# Notebook: a Nanobody Against a PqqD Family Protein

The target is a PqqD family protein from Vallitalea.

Target sequence: MLITRKMGVIDRFEPEEEEYLLYDSNKNRIKILNKTGAYIWSLIPDNEFINVDDITNELNKKFDTQVGNEKIKEDAKLFVSDLIKGEVVVAREE

Starting nanobody: DVQLQESGGGLVQAGGSLRLSCAASGSIDRFNEVGWWRQAPGKEREFVARIHIRIGIELADSVKGRFTISIDSAENTLALQMNRLKPEDTAVYYCFAIRGRDYWGQGTQVTVSS

Structure prediction before any mutation:
Amino acid sequence: MLITRKMGVIDRFEPEEEEYLLYDSNKNRIKILNKTGAYIWSLIPDNEFINVDDITNELNKKFDTQVGNEKIKEDAKLFVSDLIKGEVVVAREE
Amino acid sequence: DVQLQESGGGLVQAGGSLRLSCAASGSIDRFNEVGWWRQAPGKEREFVARIHIRIGIELADSVKGRFTISIDSAENTLALQMNRLKPEDTAVYYCFAIRGRDYWGQGTQVTVSS
């Protein structure tokens, strides 16, 4: 599965509040990302599609746990699915 | 099956505050999403706020800086703190929760007088 940022979604870090925000101009909504969400978002480009497996690999590197790779991979896929449902990313099959 | 019950609605003057609560019959921490929608007379239901377990908080642009959404795990409740209320905030406020399917409360009336 390939993903990219949806057009019309603007991100911003608010230094005073230390919050990472997504503004969805299509829905007039503001998302305030948690730490994990902000990290996943940072891996997703706006000018090309990337493979979701690349995101799961980066999560494995960052959290380097003895938990099975299947659990981390499943959690990362749920994150990506939630971003797609939130309409801030676009998905395509390879 | 999950039941959601809202409380805390009422009549308040413009500029005032209200705190809505939503009690769940099951653990509120197990939902993927919990939040609030509202419906004014003659209008469609409008999104207000949600907490998404993996992503964070989402707010309607019109309530950012005025409304705060939170979970009290000890009391197993979802809360909506509403500050600097305006007459256009007058609506029935519905609690919702999502885990595979949508669950909705019956709503609580908020009336903001000028």

Every complex described here was modeled by computer, and every binding outcome is a prediction drawn from those models, not a laboratory measurement.

## CDR2 beside the Asn34 loop

The first design carried one mutation, Arg54Glu, in the binder's CDR2. Arg54 used its backbone to hydrogen-bond to the target's Asn34, a loop residue.

Arg54Glu — predicted call: far worse. The model no longer placed the binder with confidence, so there were no new contacts to read. The old ones don't explain the result, since a backbone bond does not depend on an arginine side chain. The starting nanobody remained the current lead.

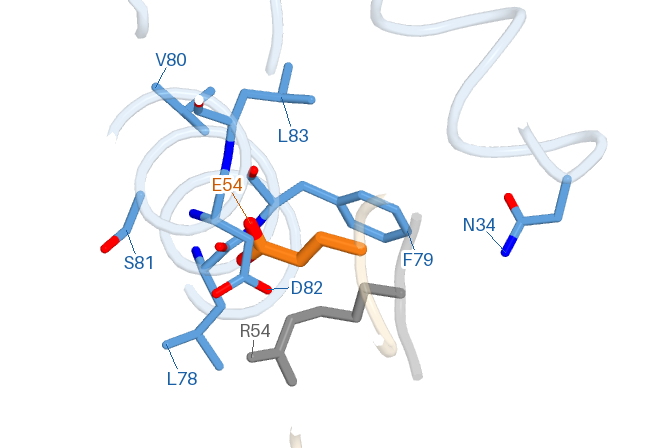
Arg54Glu, with the variant laid onto the earlier design's pose: the old side chain is gray, the new one orange, and the target's residues, including Asn34, Phe79 and Asp82, are blue. Throughout, dashed lines are the polar contacts of just the one model drawn; the description keeps to bonds found in a majority of the models.

The next design paired Arg54Glu with Gly56Met, also in CDR2. Arg54 again offered its backbone bond to the target's Asn34, while Gly56 had only slight contact with Ile32 and Asn34.

Annotation for Arg54Glu with Gly56Met: predicted to be strongly affinity-enhancing. Glu54 kept the backbone bond, and Met56 packed against the target's Lys31, Leu33 and Phe79. The binder's Asn32 also gained a hydrogen bond to Glu74. Since Arg54Glu had failed alone, the methionine probably made the difference, its long, greasy side chain covering a surface that glycine left bare. Glu54 and Met56 were both carried forward in the new lead.

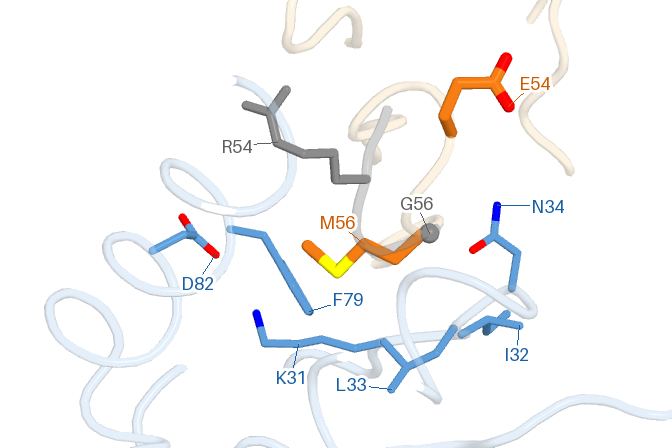
Arg54Glu and Gly56Met, with the old binder laid onto the new pose, beside the target's Lys31, Leu33, Asn34 and Phe79.

Next came Arg50His and Met56His together. In the current lead, Arg50, at the start of CDR2, formed a salt bridge with the target's Asp82, though it also sat near the like-charged Arg29 and Lys31. Met56 packed on Lys31, Leu33 and Phe79.

Summary for Arg50His with Met56His: a large predicted setback. No reliable pose emerged. Histidine is a weaker positive partner than arginine and more polar than methionine, so either change may have hurt; the pair cannot be separated. The lead stood.

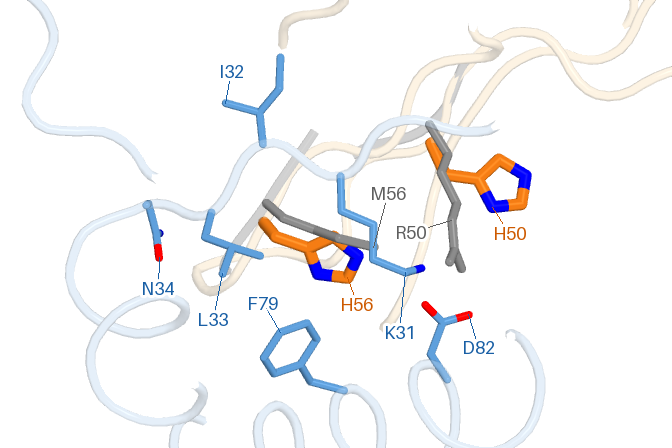
Arg50His and Met56His near the target's Lys31, Leu33, Phe79 and Asp82.

The following design combined Ile55Ser with Met56Leu. Ile55 paired backbone to backbone with the target's Asn34 and packed its side chain on Thr36, Asp75 and Phe79. Met56 covered Lys31, Leu33 and Phe79.

What Ile55Ser and Met56Leu produced, where the target is concerned, was much weaker predicted binding. The model lost its confident placement of the binder. Serine is small and polar, and probably gave up much of the greasy contact Ile55 had made; leucine's share is unknown. Neither mutation was kept.

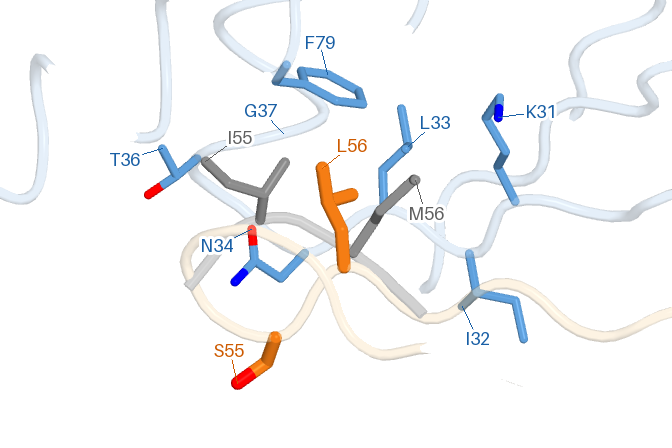
Ile55Ser and Met56Leu, with the variant laid onto the earlier design's pose, near the target's Leu33, Asn34, Thr36 and Phe79.

## CDR1 and the strand-facing half of CDR2

This design changed three positions: Phe31Tyr and Asn32Asp in CDR1, and Glu58Ser in CDR2. Phe31 made a backbone hydrogen bond to the target's Lys71. Asn32 hydrogen-bonded to Glu74 and Asp75 and packed on Leu78, all on the target's helices. Glu58 formed salt bridges with Arg29 and Lys31 on a strand.

In the triple variant, recognition of the target was predicted to be far poorer than in the current lead. No dependable complex was modeled. Two of the changes look costly on charge: Asp32 would put a negative group near the target's acidic Glu74 and Asp75, and Ser58 cannot form salt bridges. Which mattered more is unresolved, and the lead was unchanged.

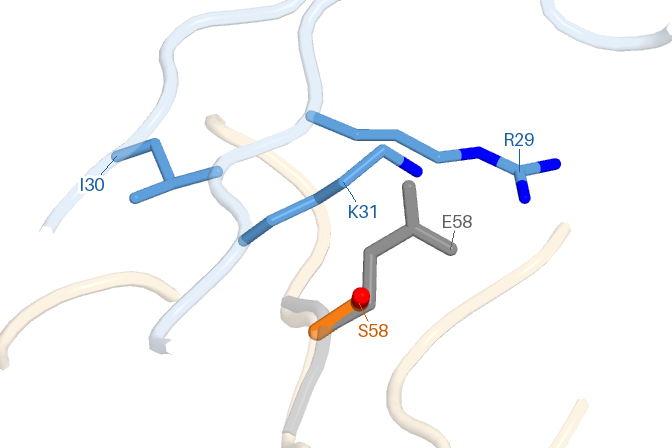
Glu58Ser, with the variant laid onto the earlier design's pose, beside the target's Arg29, Ile30 and Lys31.

Met56Pro was then tried alone. Met56 was still packing on the target's Lys31, Leu33 and Phe79.

Met56Pro — predicted call: far worse. The binder could not be placed with any certainty. Proline is shorter and more rigid than methionine, so it probably could not cover the same surface, and it may also have disturbed the loop. Met56 stayed.

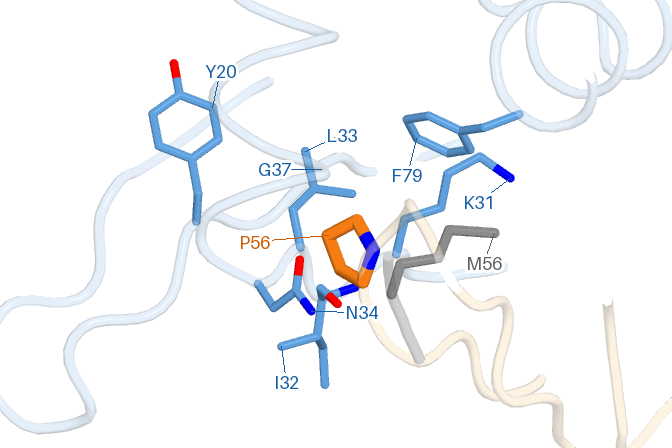
Met56Pro, with the variant laid onto the earlier design's pose, near the target's Lys31, Leu33, Asn34 and Phe79.

The next design brought together Phe31Trp in CDR1 and Glu54Lys and Leu59Arg in CDR2. Phe31 and Glu54 both worked through their backbones, on the target's Lys71 and Asn34 respectively. Leu59 paired backbone to backbone with Ile30, on a strand.

Annotation for Phe31Trp, Glu54Lys and Leu59Arg: strongly affinity-reducing, as predicted. The modeled pose was too uncertain to give contacts. One possible factor is that two new positive charges were added against a target surface that already holds Arg29 and Lys31, but the three changes cannot be told apart. All were dropped.

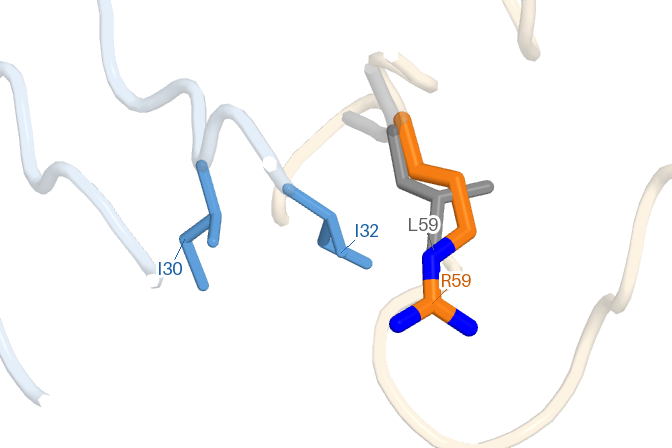
Leu59Arg beside the target's Ile30 and Ile32.

Asn32Lys came next, a single mutation in CDR1. Asn32 hydrogen-bonded to the target's Glu74 and Asp75 and packed on Leu78.

Summary for Asn32Lys: a predicted improvement, plain but not large. Lys32 still packed on Leu78, though the hydrogen bonds were gone. Nearby, the binder's His52 moved its contacts to Leu78 and Asp82, and Ile53 now packed on Asp75. A positive charge probably suits this acidic stretch of helix better in general, even without a defined salt bridge. Lys32 joined the lead.

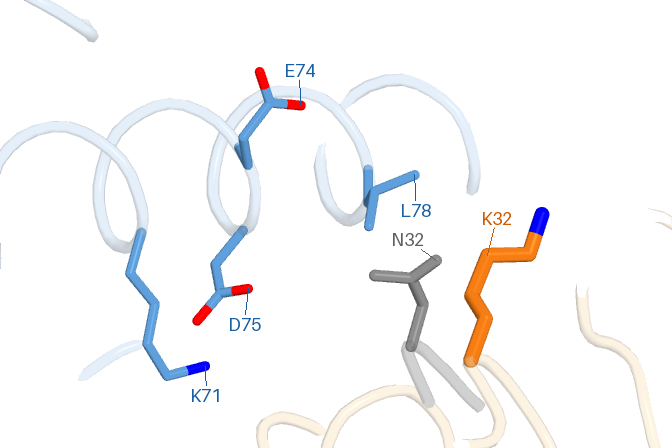
Asn32Lys near the target's Lys71, Glu74, Asp75 and Leu78.

## The middle of CDR2, between strand and helix

Two conservative changes followed, Ile55Leu and Ile57Val. Ile55 paired with the target's Asn34 through its backbone and packed on Asp75 and Phe79. Ile57 paired with the backbone of Ile32 and packed on that residue too.

What Ile55Leu and Ile57Val produced, where the target is concerned, was far weaker predicted binding. Both backbone pairings survived, and Leu55 even touched Thr36 as well. Val57, one carbon smaller, no longer packed on Ile32. That loss may have contributed, but it seems too small to explain so large a drop. The lead kept both isoleucines.

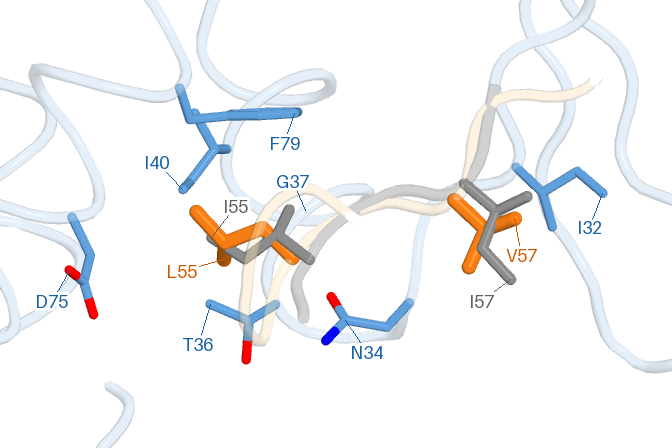
Ile55Leu and Ile57Val near the target's Ile32, Asn34, Thr36 and Phe79.

The next design held Arg50His, Ile53Glu and Ile57Phe. Arg50 formed its salt bridge with the target's Asp82, Ile53 packed on Asp75 and Leu78, and Ile57 paired with and packed on Ile32.

In this triple variant, recognition of the target was predicted to be much poorer than in the current lead. His50 had no lasting contact with the target, Glu53 sat close to the like-charged Asp75, and Phe57 kept its backbone pairing but not its packing. The lost salt bridge and the new repulsion are both likely causes, though their shares are unknown. Nothing was carried forward.

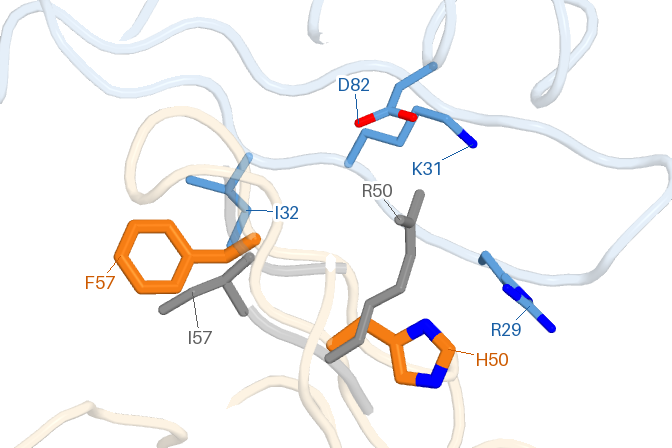
Arg50His and Ile57Phe near the target's Arg29, Lys31, Ile32 and Asp82.

Arg50Phe was then paired with Glu58Tyr. Arg50 bridged to the target's Asp82, and Glu58 to Arg29 and Lys31.

Arg50Phe with Glu58Tyr — predicted call: far worse. The model settled on no trustworthy arrangement. Both replacements are uncharged aromatics, so neither could replace the salt bridges, which probably explains at least part of the loss. The lead held.

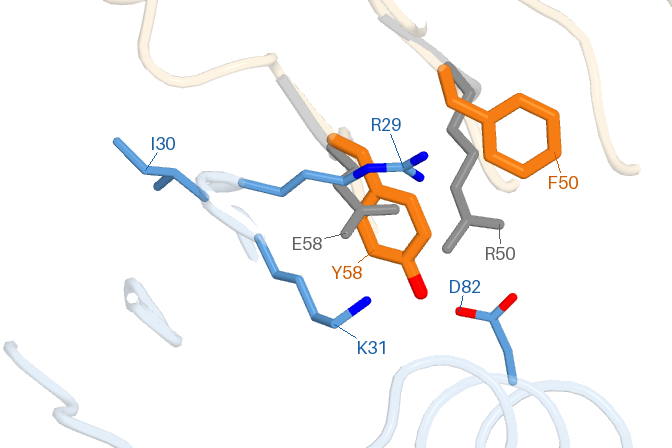
Arg50Phe and Glu58Tyr, with the variant laid onto the earlier design's pose, beside the target's Arg29, Lys31 and Asp82.

Three CDR2 mutations came next: His52Leu, Ile53Ala and Leu59Ile. His52 packed on the target's Leu78 and Asp82, Ile53 on Asp75 and Leu78, and Leu59 paired with the backbone of Ile30.

Annotation for His52Leu, Ile53Ala and Leu59Ile: affinity-enhancing by prediction, a plain gain. Leu52 packed on Phe79 and Asp82, Ala53 kept only Asp75, and Ile59 preserved its pairing. The binder's Lys64 also reached Ile32. Leucine's greasy side chain probably suits Phe79, but the gain belongs to the trio. All three entered the lead.

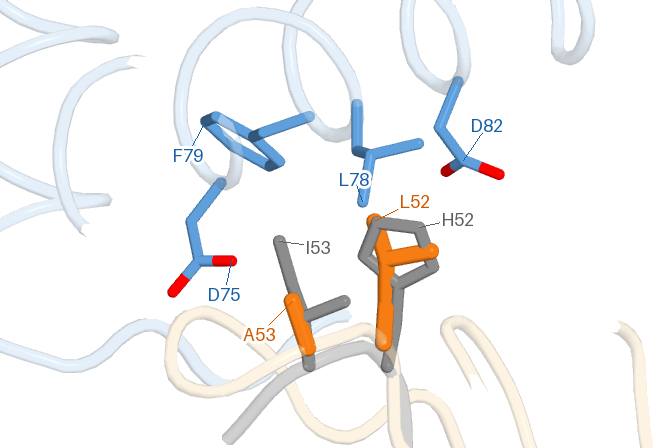
His52Leu and Ile53Ala near the target's Asp75, Leu78, Phe79 and Asp82.

## CDR2 from Arg50 to Ile59

The next design combined Arg50Lys, Ala53Gln and Ile59Val. Arg50 held its salt bridge with the target's Asp82, Ala53 packed on Asp75, and Ile59 paired with Ile30.

Summary for Arg50Lys, Ala53Gln and Ile59Val: a plain predicted setback. Lys50 kept the salt bridge and Val59 the pairing, but Gln53 found no steady contact, and the binder's Leu52 lost its packing on Asp82. The bulkier, polar glutamine may have disturbed this closely packed spot. The lead was unchanged.

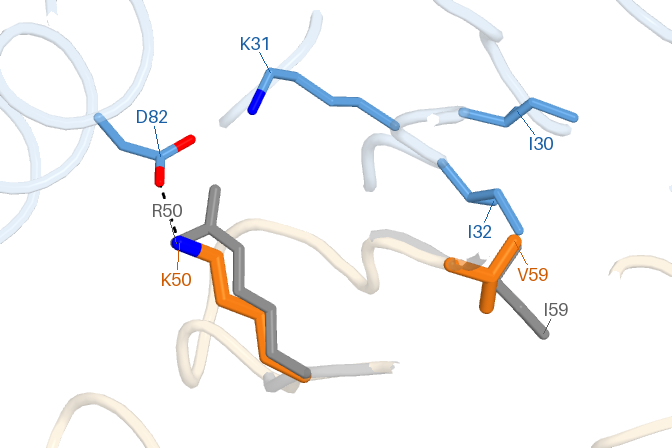
Arg50Lys and Ile59Val near the target's Ile30, Lys31, Ile32 and Asp82.

Glu58Trp was tested alone, replacing the residue that bridged to the target's Arg29 and Lys31.

What Glu58Trp produced, where the target is concerned, was far weaker predicted binding. No firm pose was recovered. Tryptophan has bulk but no negative charge, and the lost salt bridges are the likely reason. Glu58 stayed.

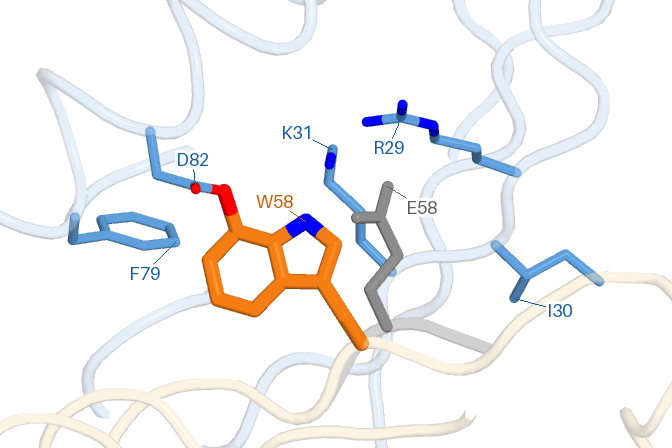
Glu58Trp near the target's Arg29, Ile30, Lys31 and Asp82.

Leu52Ile and Met56Ser followed. Leu52 packed on the target's Phe79 and Asp82, Met56 on Lys31, Leu33 and Phe79.

In the Leu52Ile and Met56Ser variant, recognition of the target was predicted to be poorer than in the current lead. Ile52 lost Phe79 and Ser56 lost Lys31. A new salt bridge from the binder's Glu54 to Lys71 did not make up for it. Reduced greasy contact is the likely cause, with the two shares unresolved. Neither was kept.

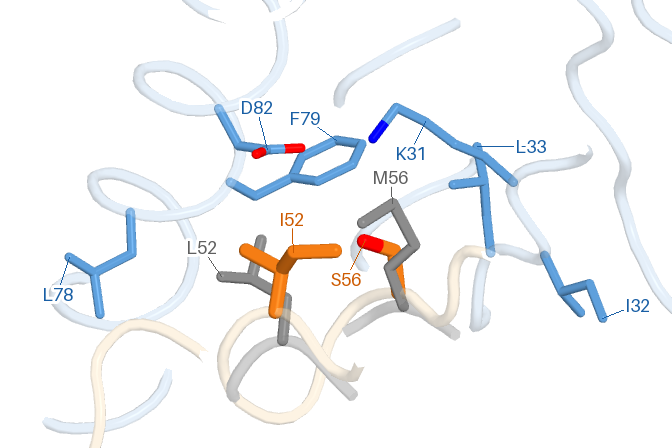
Leu52Ile and Met56Ser near the target's Lys31, Leu33, Phe79 and Asp82.

Ile55Ser was now tried by itself. Ile55 paired with the target's Asn34 and packed on Thr36, Asp75 and Phe79.

Ile55Ser — predicted call: worse. Ser55 kept the backbone pairing but packed only on Phe79. With the pairing intact, the loss probably reflects the smaller, polar side chain. Ile55 remained.

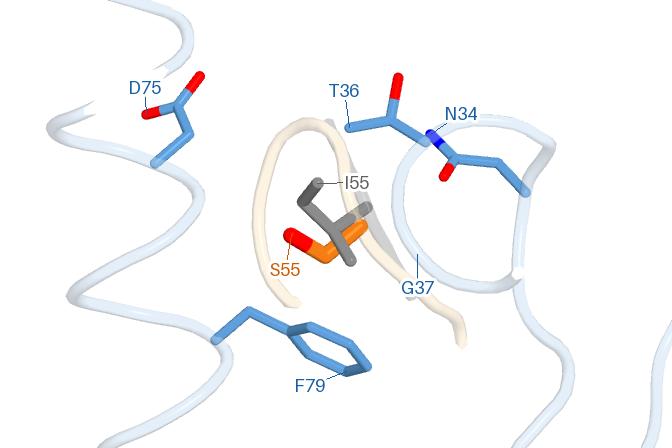
Ile55Ser near the target's Asn34, Thr36, Asp75 and Phe79.

Lys32Tyr, Ile57Phe and Glu58Asp were then combined. Lys32 packed on the target's Leu78, Ile57 paired with and packed on Ile32, and Glu58 bridged to Arg29 and Lys31.

Annotation for Lys32Tyr, Ile57Phe and Glu58Asp: affinity-reducing, by prediction. Tyr32 still packed on Leu78 and Asp58 kept both salt bridges, but Phe57 lost its packing on Ile32. That loss, or the missing positive charge at 32, may be responsible. The lead stood.

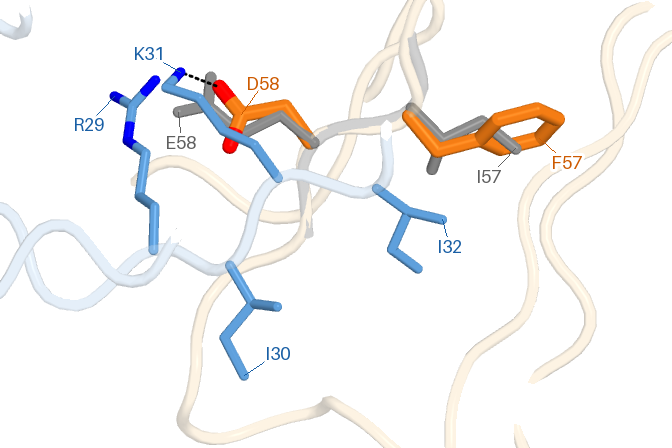
Ile57Phe and Glu58Asp near the target's Arg29, Ile30, Lys31 and Ile32.

## The whole interface

The best design overall was therefore the lead carrying Lys32, Leu52, Ala53, Glu54, Met56 and Ile59, predicted to bind far better than the starting nanobody.

Final nanobody: DVQLQESGGGLVQAGGSLRLSCAASGSIDRFKEVGWWRQAPGKEREFVARILAEIMIEIADSVKGRFTISIDSAENTLALQMNRLKPEDTAVYYCFAIRGRDYWGQGTQVTVSS

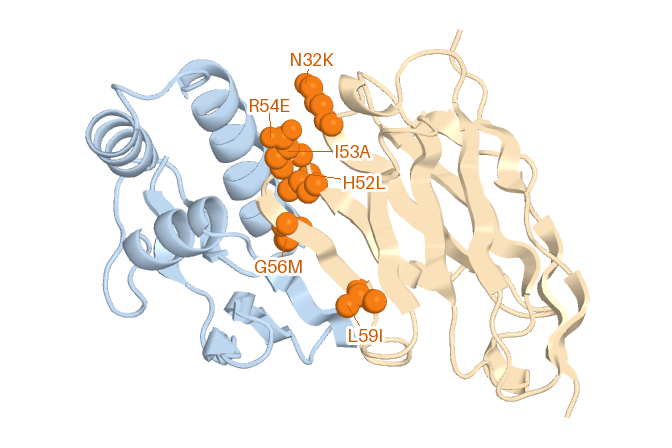
The whole final complex, with the target pale blue, the binder pale orange, and the side chains that differ from the start shown as orange spheres.

## What this target wants from a binder

The predictions favor a CDR2 that pairs along the target's strand and loop while its side chains reach the neighboring helices. Position 56 wants a long, greasy side chain: methionine served best, proline failed alone, and histidine, leucine and serine appeared only in losing combinations. Position 55 wants isoleucine; serine alone weakened the prediction even with the backbone pairing intact.

Charge must match its surroundings. Glu58 faces the target's Arg29 and Lys31, and tryptophan there failed alone. Arg50 faces Asp82, and every design that replaced it lost, though always with other changes present. Lysine at 32 suits the acidic helix.

Other lessons are less certain. Leu52, Ala53 and Ile59 helped as a group, and Ile57 was replaced only in combinations. Glu54 works alongside Met56 but failed without it. The predictions advise against a negative charge near Asp75, as the Glu53 design suggests, and against trading the salt-bridging residues for aromatics. Backbone pairing alone is not enough: several designs kept it and were still predicted to bind worse.